# Nanobody variants against a Halomonas DUF3568 family protein

The target was a DUF3568 family protein from Halomonas.

Target sequence: MRRWLLGFVLTVTLGGCASMAPPAPAEPATGNVPGSVVEVLDESMALLMESGYVIRHADADLGRVEAILGRWPGYRVRLEVQPAERGSRVEMTALRGGYPLPPDLLEPWLMTLRSRLGSGL

Starting nanobody, numbered sequentially along the chain: EVQLVESGGGLVQPGGSLTLSCAASGFTKSLFIMAWYRQAPGKKRELVAGILVDGSTYYMDSVKGRFTISRDNAKNSVYLQMNSLRAEDTAVYYCAAVNFRGGFLAYWGQGTLVTVSS

Structure prediction before any mutation:
């Protein structure tokens, strides 16, 4: 009797586990910016907070920042920053209500970050 | 209500010039990045040029040195001067206003067609 109820608990997960394959990752917005990884992370966090986000996770060793905006429908931003030949390379993804935003909408944010880090190059 | 109205598109020969205009209303321009995007048939929309709140500019690599974005702060208007036009510049050009406060909200114009053809 209890084993058959556990079998039907699997049917409860049917609605939540509709996908056995992972969802395709969102295409990131990318850009090169001046500055070290640490300098870029610091400025990115400042710009995110000015944009109304709360920083949820920041890891300078991995070059990662995650931020959220709790206003409906909910927003999540991830940045990955790695060293590059002449500064750093930034990759940015964002979710709106759990839905990935297209990268061309994120590029103006990266333009702003670049401007704040550089002399306008 | 945010409104963006593009104008200035048309037919032009290779090597020619064209100026696109975008009149913006319903918001304070100092809170928005103004940008031009374009979309050619069968291609993804791409950011062409942008002008930041502080007046700094950005251009995609293929248009640097040929296109110039500018802003008239008093008129809430943005311009794209396009010189040395090429066939690959043929697209519908969209003016956009981007606000970070609402999680990357973009307001779009209806678009203006630029055709570069002999």
């Amino acid at each position: 009797m209890r084993r058959w109820l556990l079998g039907f608990v699997l049917t409860v997960t049917l609605g939540g586990c509709a996908s056995m394959a992972p969802p395709a990752p969102a295409e990131p917005a990318t850009g090169n910016v001046p500055g070290s990884v640490v300098e870029v992370l610091d400025e990115s966090m400042a710009l995110l907070m000015e944009s109304g986000y709360v920083i949820r996770h920041a890891d300078a060793d991995l070059g990662r920042v995650e931020a959220i905006l709790g206003r409906w429908p909910g927003y999540r931003v991830r940045l990955e920053v790695q060293p590059a030949e002449r500064g750093s390379r930034v990759e940015m993804t964002a979710l709106r209500g759990g839905y990935p935003l297209p990268p061309d909408l994120l590029e103006p944010w990266l333009m702003t970050l670049r401007s704040r880090l550089g002399s306008g190059l | 209500e945010v409104q963006l109205v593009e104008s200035g598109g048309g037919l032009v020969q290779p090597g020619g010039s064209l100026t696109l205009s975008c009149a913006a209303s319903g918001f304070t321009k100092s809170l928005f990045i103004m940008a031009w995007y374009r979309q050619a048939p069968g291609k993804k929309r791409e950011l062409v040029a942008g002008i930041l709140v502080d007046g700094s500019t950005y251009y995609m690599d293929s248009v640097k040195g040929r296109f110039t974005i500018s802003r008239d702060n008093a008129k809430n208007s943005v311009y794209l001067q396009m010189n040395s036009l090429r066939a690959e510049d043929t697209a519908v050009y969209y003016c956009a206003a981007v606000n970070f406060r609402g999680g990357f909200l973009a307001y779009w114009g209806q678009g203006t067609l630029v055709t570069v053809s002999s």

Every binding outcome, like every structure, came from computational prediction rather than measurement.

## 1. D54N and V98I

In the starting binder, D54 in CDR2 hydrogen-bonded to target S115, and V98 in CDR3 rested against target P108. With D54N and V98I, the variant was predicted to bind better and became the incumbent, the design on which subsequent replacements were made. N54 only grazed S115, and binder S56 lost its hydrogen bond to that residue. I98 stayed against P108, where its extra carbon may have improved the fit.

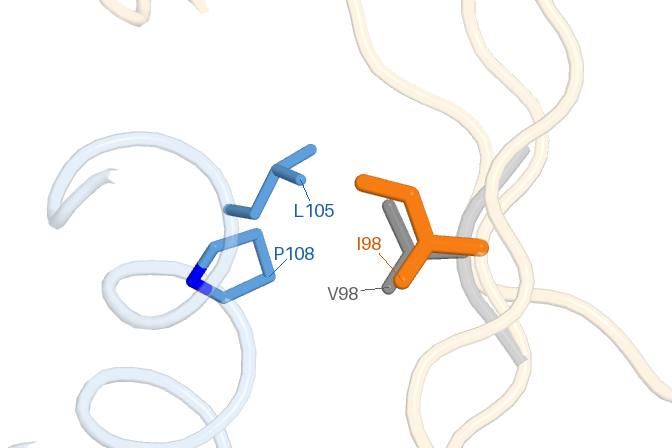
V98I near target L105 and P108, with the old side chain gray, the new one orange and target residues blue. The close-ups each come from a single predicted structure, whose polar contacts are dashed; the description keeps to bonds found in a majority of the models.

## 2. F100V and F104V

F100V and F104V shortened two CDR3 side chains: F100 had contacted target P108 and W109, and F104 target V77, M92, L101 and L106. The predicted effect was strongly negative. No reliable binding pose emerged, plausibly because valines could not cover the hydrophobic surface that the rings had occupied.

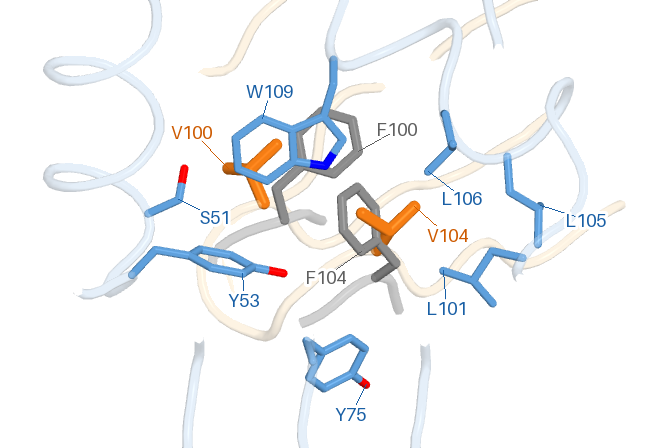
F100V and F104V, with target residues including L101, L106 and W109.

## 3. A106F

A106F enlarged a CDR3 residue that had only brushed target L105. This variant was predicted to bind better and became the incumbent. F106 packed against L105, as did binder framework residue R45. The ring probably covered a helical leucine that alanine had been too short to shield.

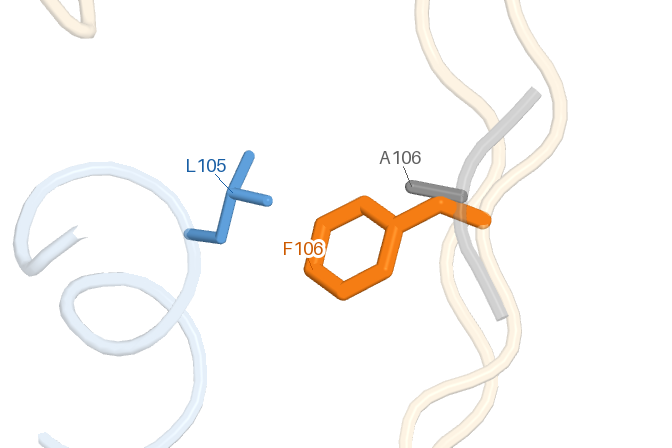
A106F beside target L105.

## 4. F100M and G103I

F100M replaced the ring lying against target P108 and W109, while G103I replaced a CDR3 glycine that skimmed target S51, Y53, L69 and Y75. Together they had a negative predicted effect. M100 kept W109 and made a backbone hydrogen bond to S51, and I103 met Y53 and W109. However, binder positions 98 and 100 both lost P108, suggesting that the loop had shifted.

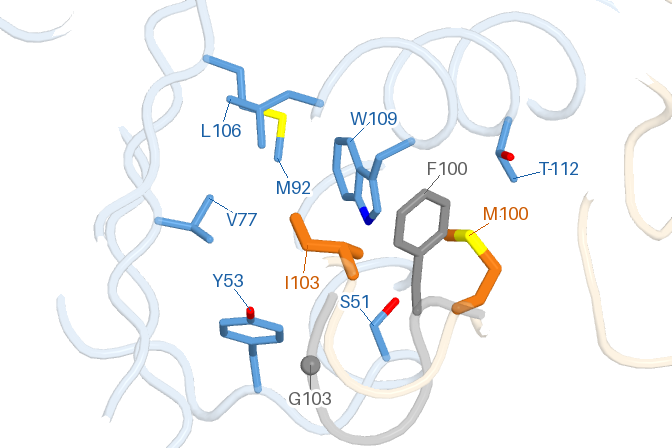
F100M and G103I near target S51, Y53 and W109, with the old binder superimposed on the new pose.

## 5. N54D

N54D restored the starting residue in CDR2, where the incumbent's N54 now hydrogen-bonded to target S115. The predicted effect was essentially neutral, and N54 was retained. Aspartate made the same bond, so charge seemed to matter little here. This also pointed to V98I as the likelier source of the gain in variant 1.

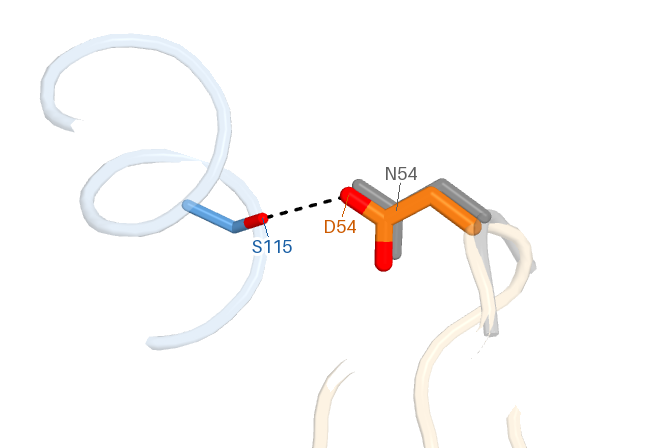
N54D beside target S115.

## 6. R101T and G103I

R101T and G103I altered two lightly engaged CDR3 residues, R101 near target E50 and S51, and G103 near target S51, Y53, L69 and Y75. The variant was predicted to bind far worse. T101 grazed target R71 and I103 lay against Y75, while binder R45, I98 and F104 lost their packing with target L105, P108 and Y75, respectively. Isoleucine may have displaced its neighbor F104, although removing a positive charge near E50 could also have contributed.

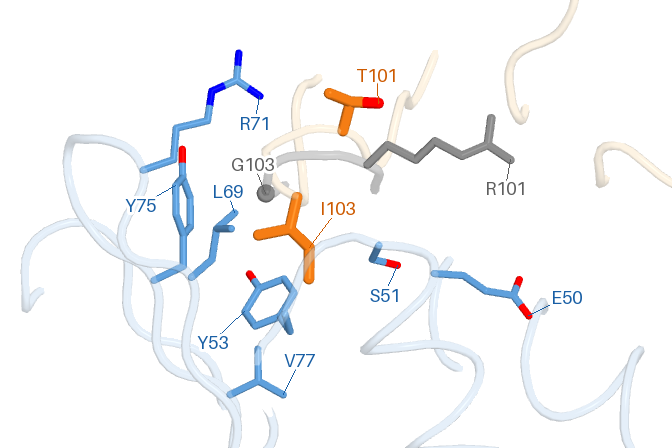
R101T and G103I, with target residues including E50, S51, R71 and Y75.

## 7. G103L

G103L changed only the glycine bordering target S51, Y53, L69 and Y75. Its predicted effect was negative. Leucine made just marginal contact with S51 and Y75, and binder I98 again lost target P108. That loss, shared with both G103I variants, suggested that the loop needed glycine's small size or backbone freedom to seat well.

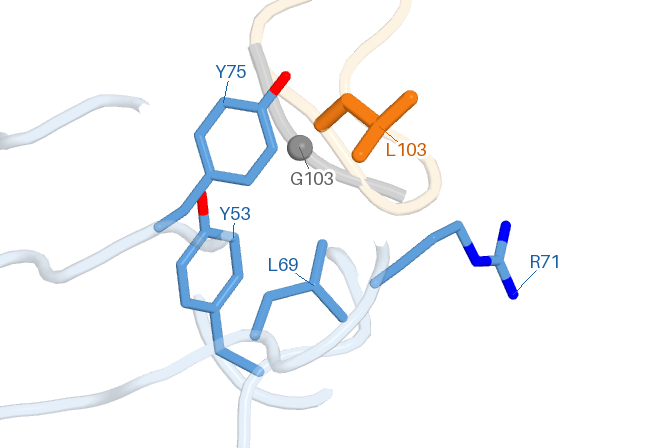
G103L among target Y53, L69, R71 and Y75.

## 8. S56N and F100Y

S56N changed a CDR2 serine at the edge of target S115, and F100Y added a hydroxyl to the ring on target P108 and W109. The resulting nanobody was predicted to bind worse. N56 hydrogen-bonded to S115, while Y100 kept its packing and added hydrogen bonds to the target backbone at L105 and W109. Binder R45 lost L105. The new bonds may not have repaid the cost of stripping water from polar groups.

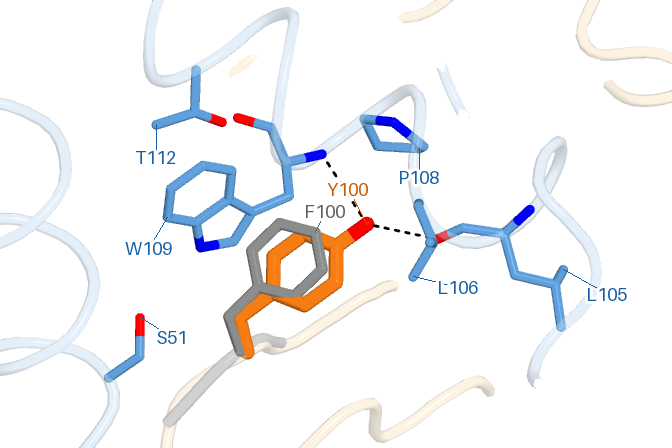
F100Y, with target residues including L105, P108 and W109.

## 9. F100W and F104T

F100W enlarged the ring contacting target P108 and W109. F104T removed the one that by now sat among target Y75, V77, M92, A94, L101, L106 and W109. The pair had a large negative predicted effect. W100 retained only W109 and T104 only L101, and binder L52 and N54 lost target M111 and S115, respectively. Emptying the hydrophobic pocket around F104 was probably the larger cost.

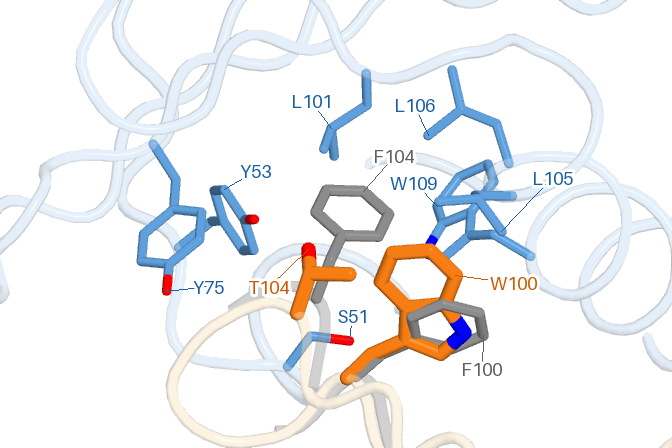
F100W and F104T, with target residues including Y75, L101, L106 and W109.

## 10. F100H and F104R

F100H and F104R put polar side chains in place of the phenylalanines on target P108 and W109 and in the pocket. This variant was predicted to bind much worse and could not be placed reliably on the target. Burying arginine's charge among nonpolar residues would probably be costly, though histidine's share was not separable.

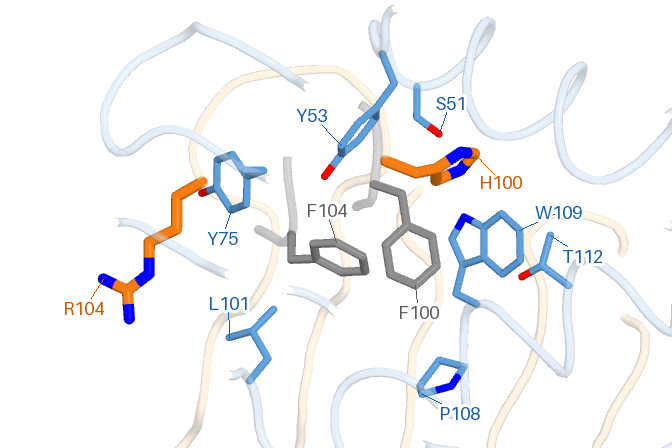
F100H and F104R near target Y75, L101, P108 and W109, with the variant superimposed on the earlier design's pose.

## 11. F100L and G102N

F100L replaced the ring on target P108 and W109, and G102N a CDR3 glycine whose backbone hydrogen-bonded to that of target S51. The predicted effect was negative. L100 contacted target W109 and T112, N102 bonded to target R71 instead of S51, and binder L47 moved from P108 to target E107. Losing either the P108 packing or the backbone bond could have explained the decline.

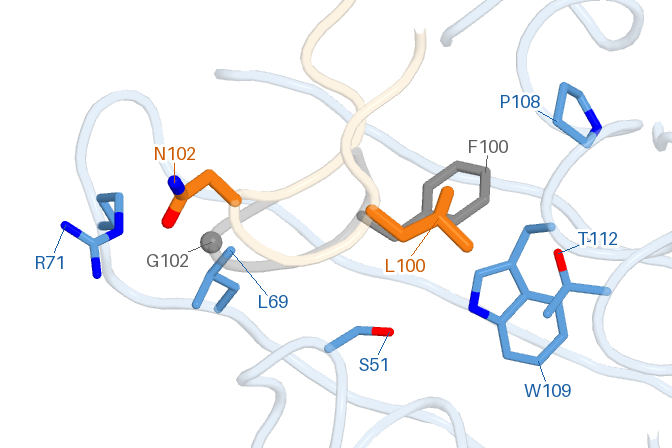
F100L and G102N, with target residues including S51, R71, W109 and T112.

## 12. L52Y and F106V

L52Y enlarged a CDR2 leucine resting on target M111 and T112, while F106V shrank the side chain covering target L105. The combination was predicted to bind far worse. With no dependable pose, contacts could not explain the result. Tyrosine may have crowded the target helix, or valine may have left L105 exposed.

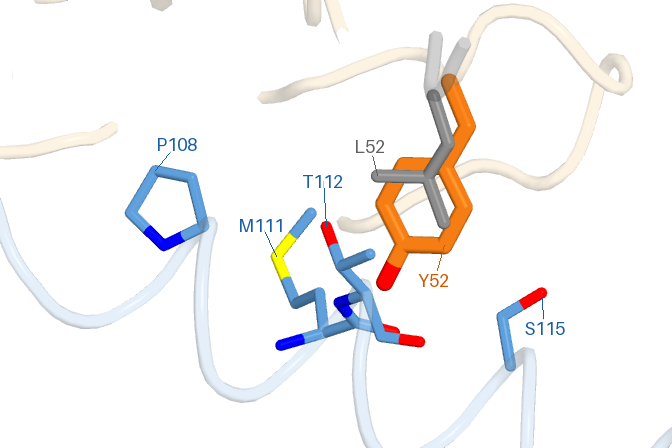
L52Y beside target P108, M111, T112 and S115.

## 13. K29F and Y58F

K29F changed a CDR1 lysine with no stable target contact, and Y58F removed the hydroxyl from a CDR2 ring lying on target M111. The predicted effect was positive, and both replacements entered the incumbent. F29 likewise made no lasting contact, whereas F58 reached target P108 as well as M111, and binder L52 lost M111. A less polar ring may have suited this surface, but neither replacement was tested alone.

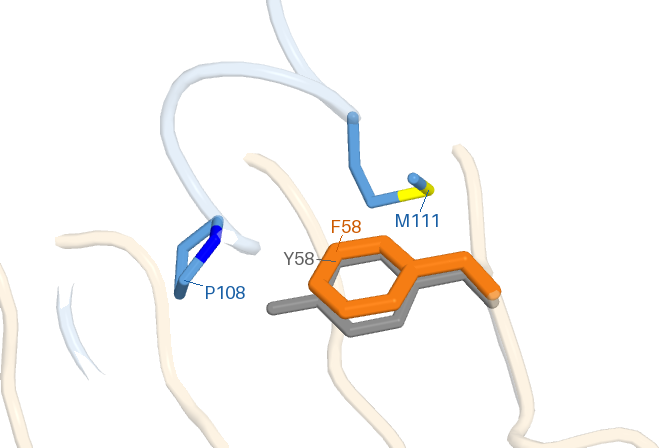
Y58F beside target P108 and M111.

## 14. F100W

F100W, this time alone, enlarged the ring on target P108 and W109. The variant was predicted to bind worse. Tryptophan kept both contacts and added a hydrogen bond to target T112, so the contacts did not account for the decline. Its greater bulk may have fitted less comfortably.

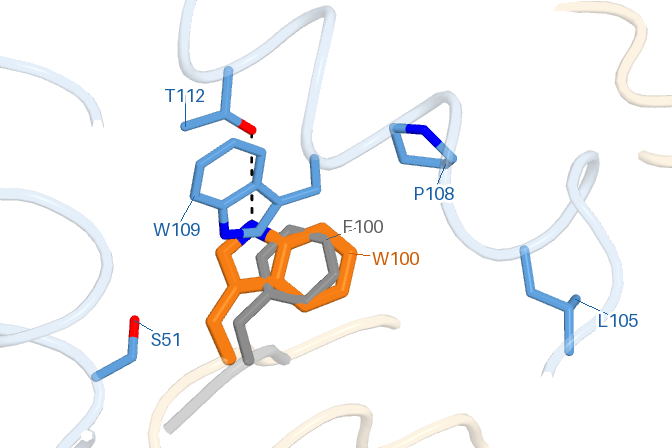
F100W, with target residues including P108, W109 and T112.

## 15. G103L and F104V

G103L added bulk near target Y53, L69 and Y75, while F104V reduced it in the pocket around target V77 and M92. The predicted effect was strongly negative. L103 contacted Y75 and V104 only Y53. Binder F100 gained a backbone hydrogen bond to target S51, but binder Y37 and R45 lost their packing with target L105. Neighboring bulk apparently could not stand in for the buried ring.

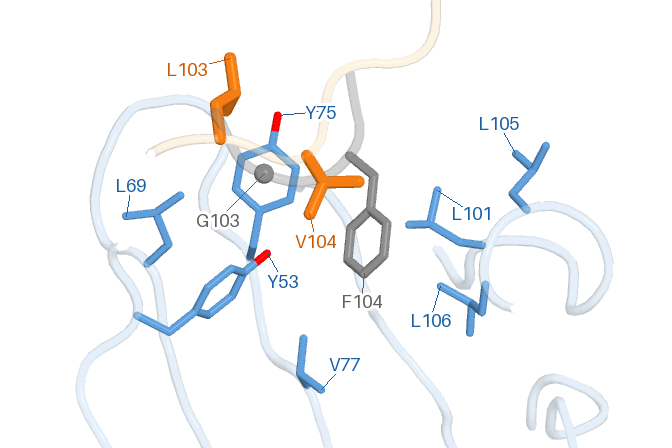
G103L and F104V, with target residues including Y53, Y75, V77 and L105.

## 16. F104E and F106M

F104E introduced an acid in place of the pocket-filling ring, and F106M a flexible chain in place of the ring on target L105. The nanobody was predicted to bind much worse, and no trustworthy pose was obtained. A carboxylate facing the nonpolar pocket was the likelier cause, although methionine's effect was not isolated.

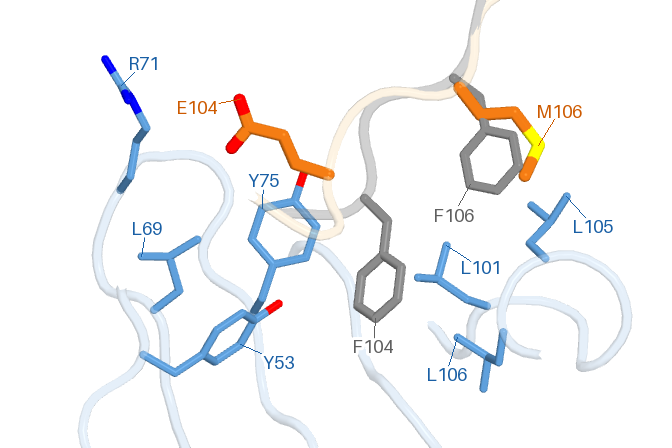
F104E and F106M near target Y75, L101, L105 and L106, with the variant superimposed on the earlier design's pose.

## 17. G103V and F104E

G103V replaced the glycine skirting target Y53, L69 and Y75, and F104E the adjacent ring in the pocket. A large negative effect was predicted. V103 had no stable contact, E104 merely grazed Y75, and binder R45 lost target L105. Glutamate seemed to stay out of the pocket, consistent with the cost of burying a charge.

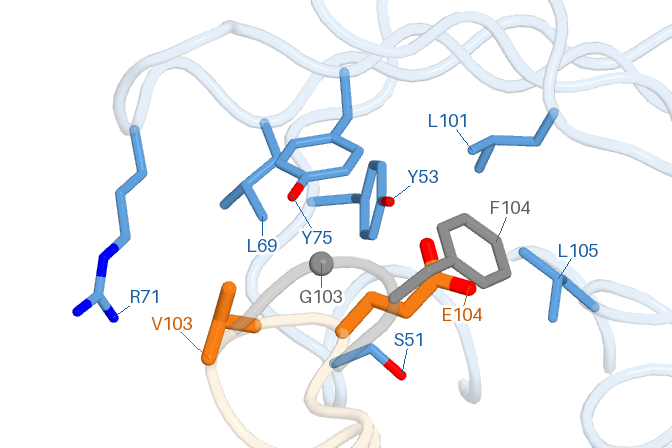
G103V and F104E, with target residues including Y53, L69, Y75 and L101.

## The final design

Variant 13 was the best overall, carrying K29F, D54N, Y58F, V98I and A106F. It was predicted to bind far better than the start, with a confidently modelled interface.

Final sequence: EVQLVESGGGLVQPGGSLTLSCAASGFTFSLFIMAWYRQAPGKKRELVAGILVNGSTFYMDSVKGRFTISRDNAKNSVYLQMNSLRAEDTAVYYCAAINFRGGFLFYWGQGTLVTVSS

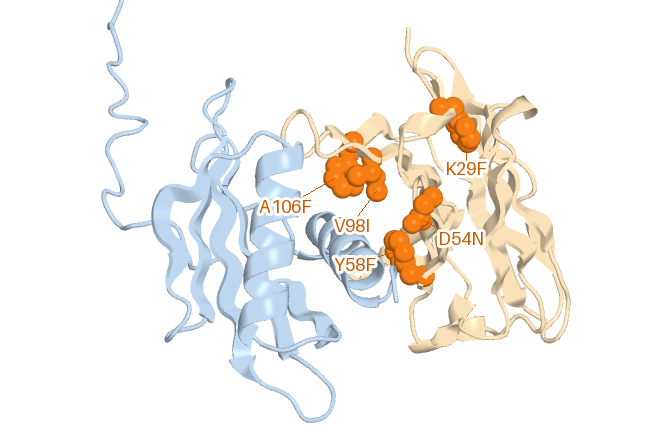
The final complex, with the target pale blue, the binder pale orange and side chains differing from the start as orange spheres.

## What the predictions favored

The predictions favored nonpolar coverage of the target helix spanning D104 to S115 and the adjoining pocket. Binder F104 filled that pocket, and every variant replacing it fared far worse, although each carried a second replacement. Phenylalanine was also preferred at binder position 100, against target P108 and W109, and at 106, against target L105. Binder I98 and F58 added hydrophobic contact with P108, while position 54 accepted asparagine or aspartate.

The binder framework, never varied, supplied salt bridges from K44 to target E27 and from R45 to target D104, with further packing from Y37, L47 and W108.

The predictions disfavored small or charged residues at binder position 104, bulky replacements for G103, and departures from F100, even those that added hydrogen bonds.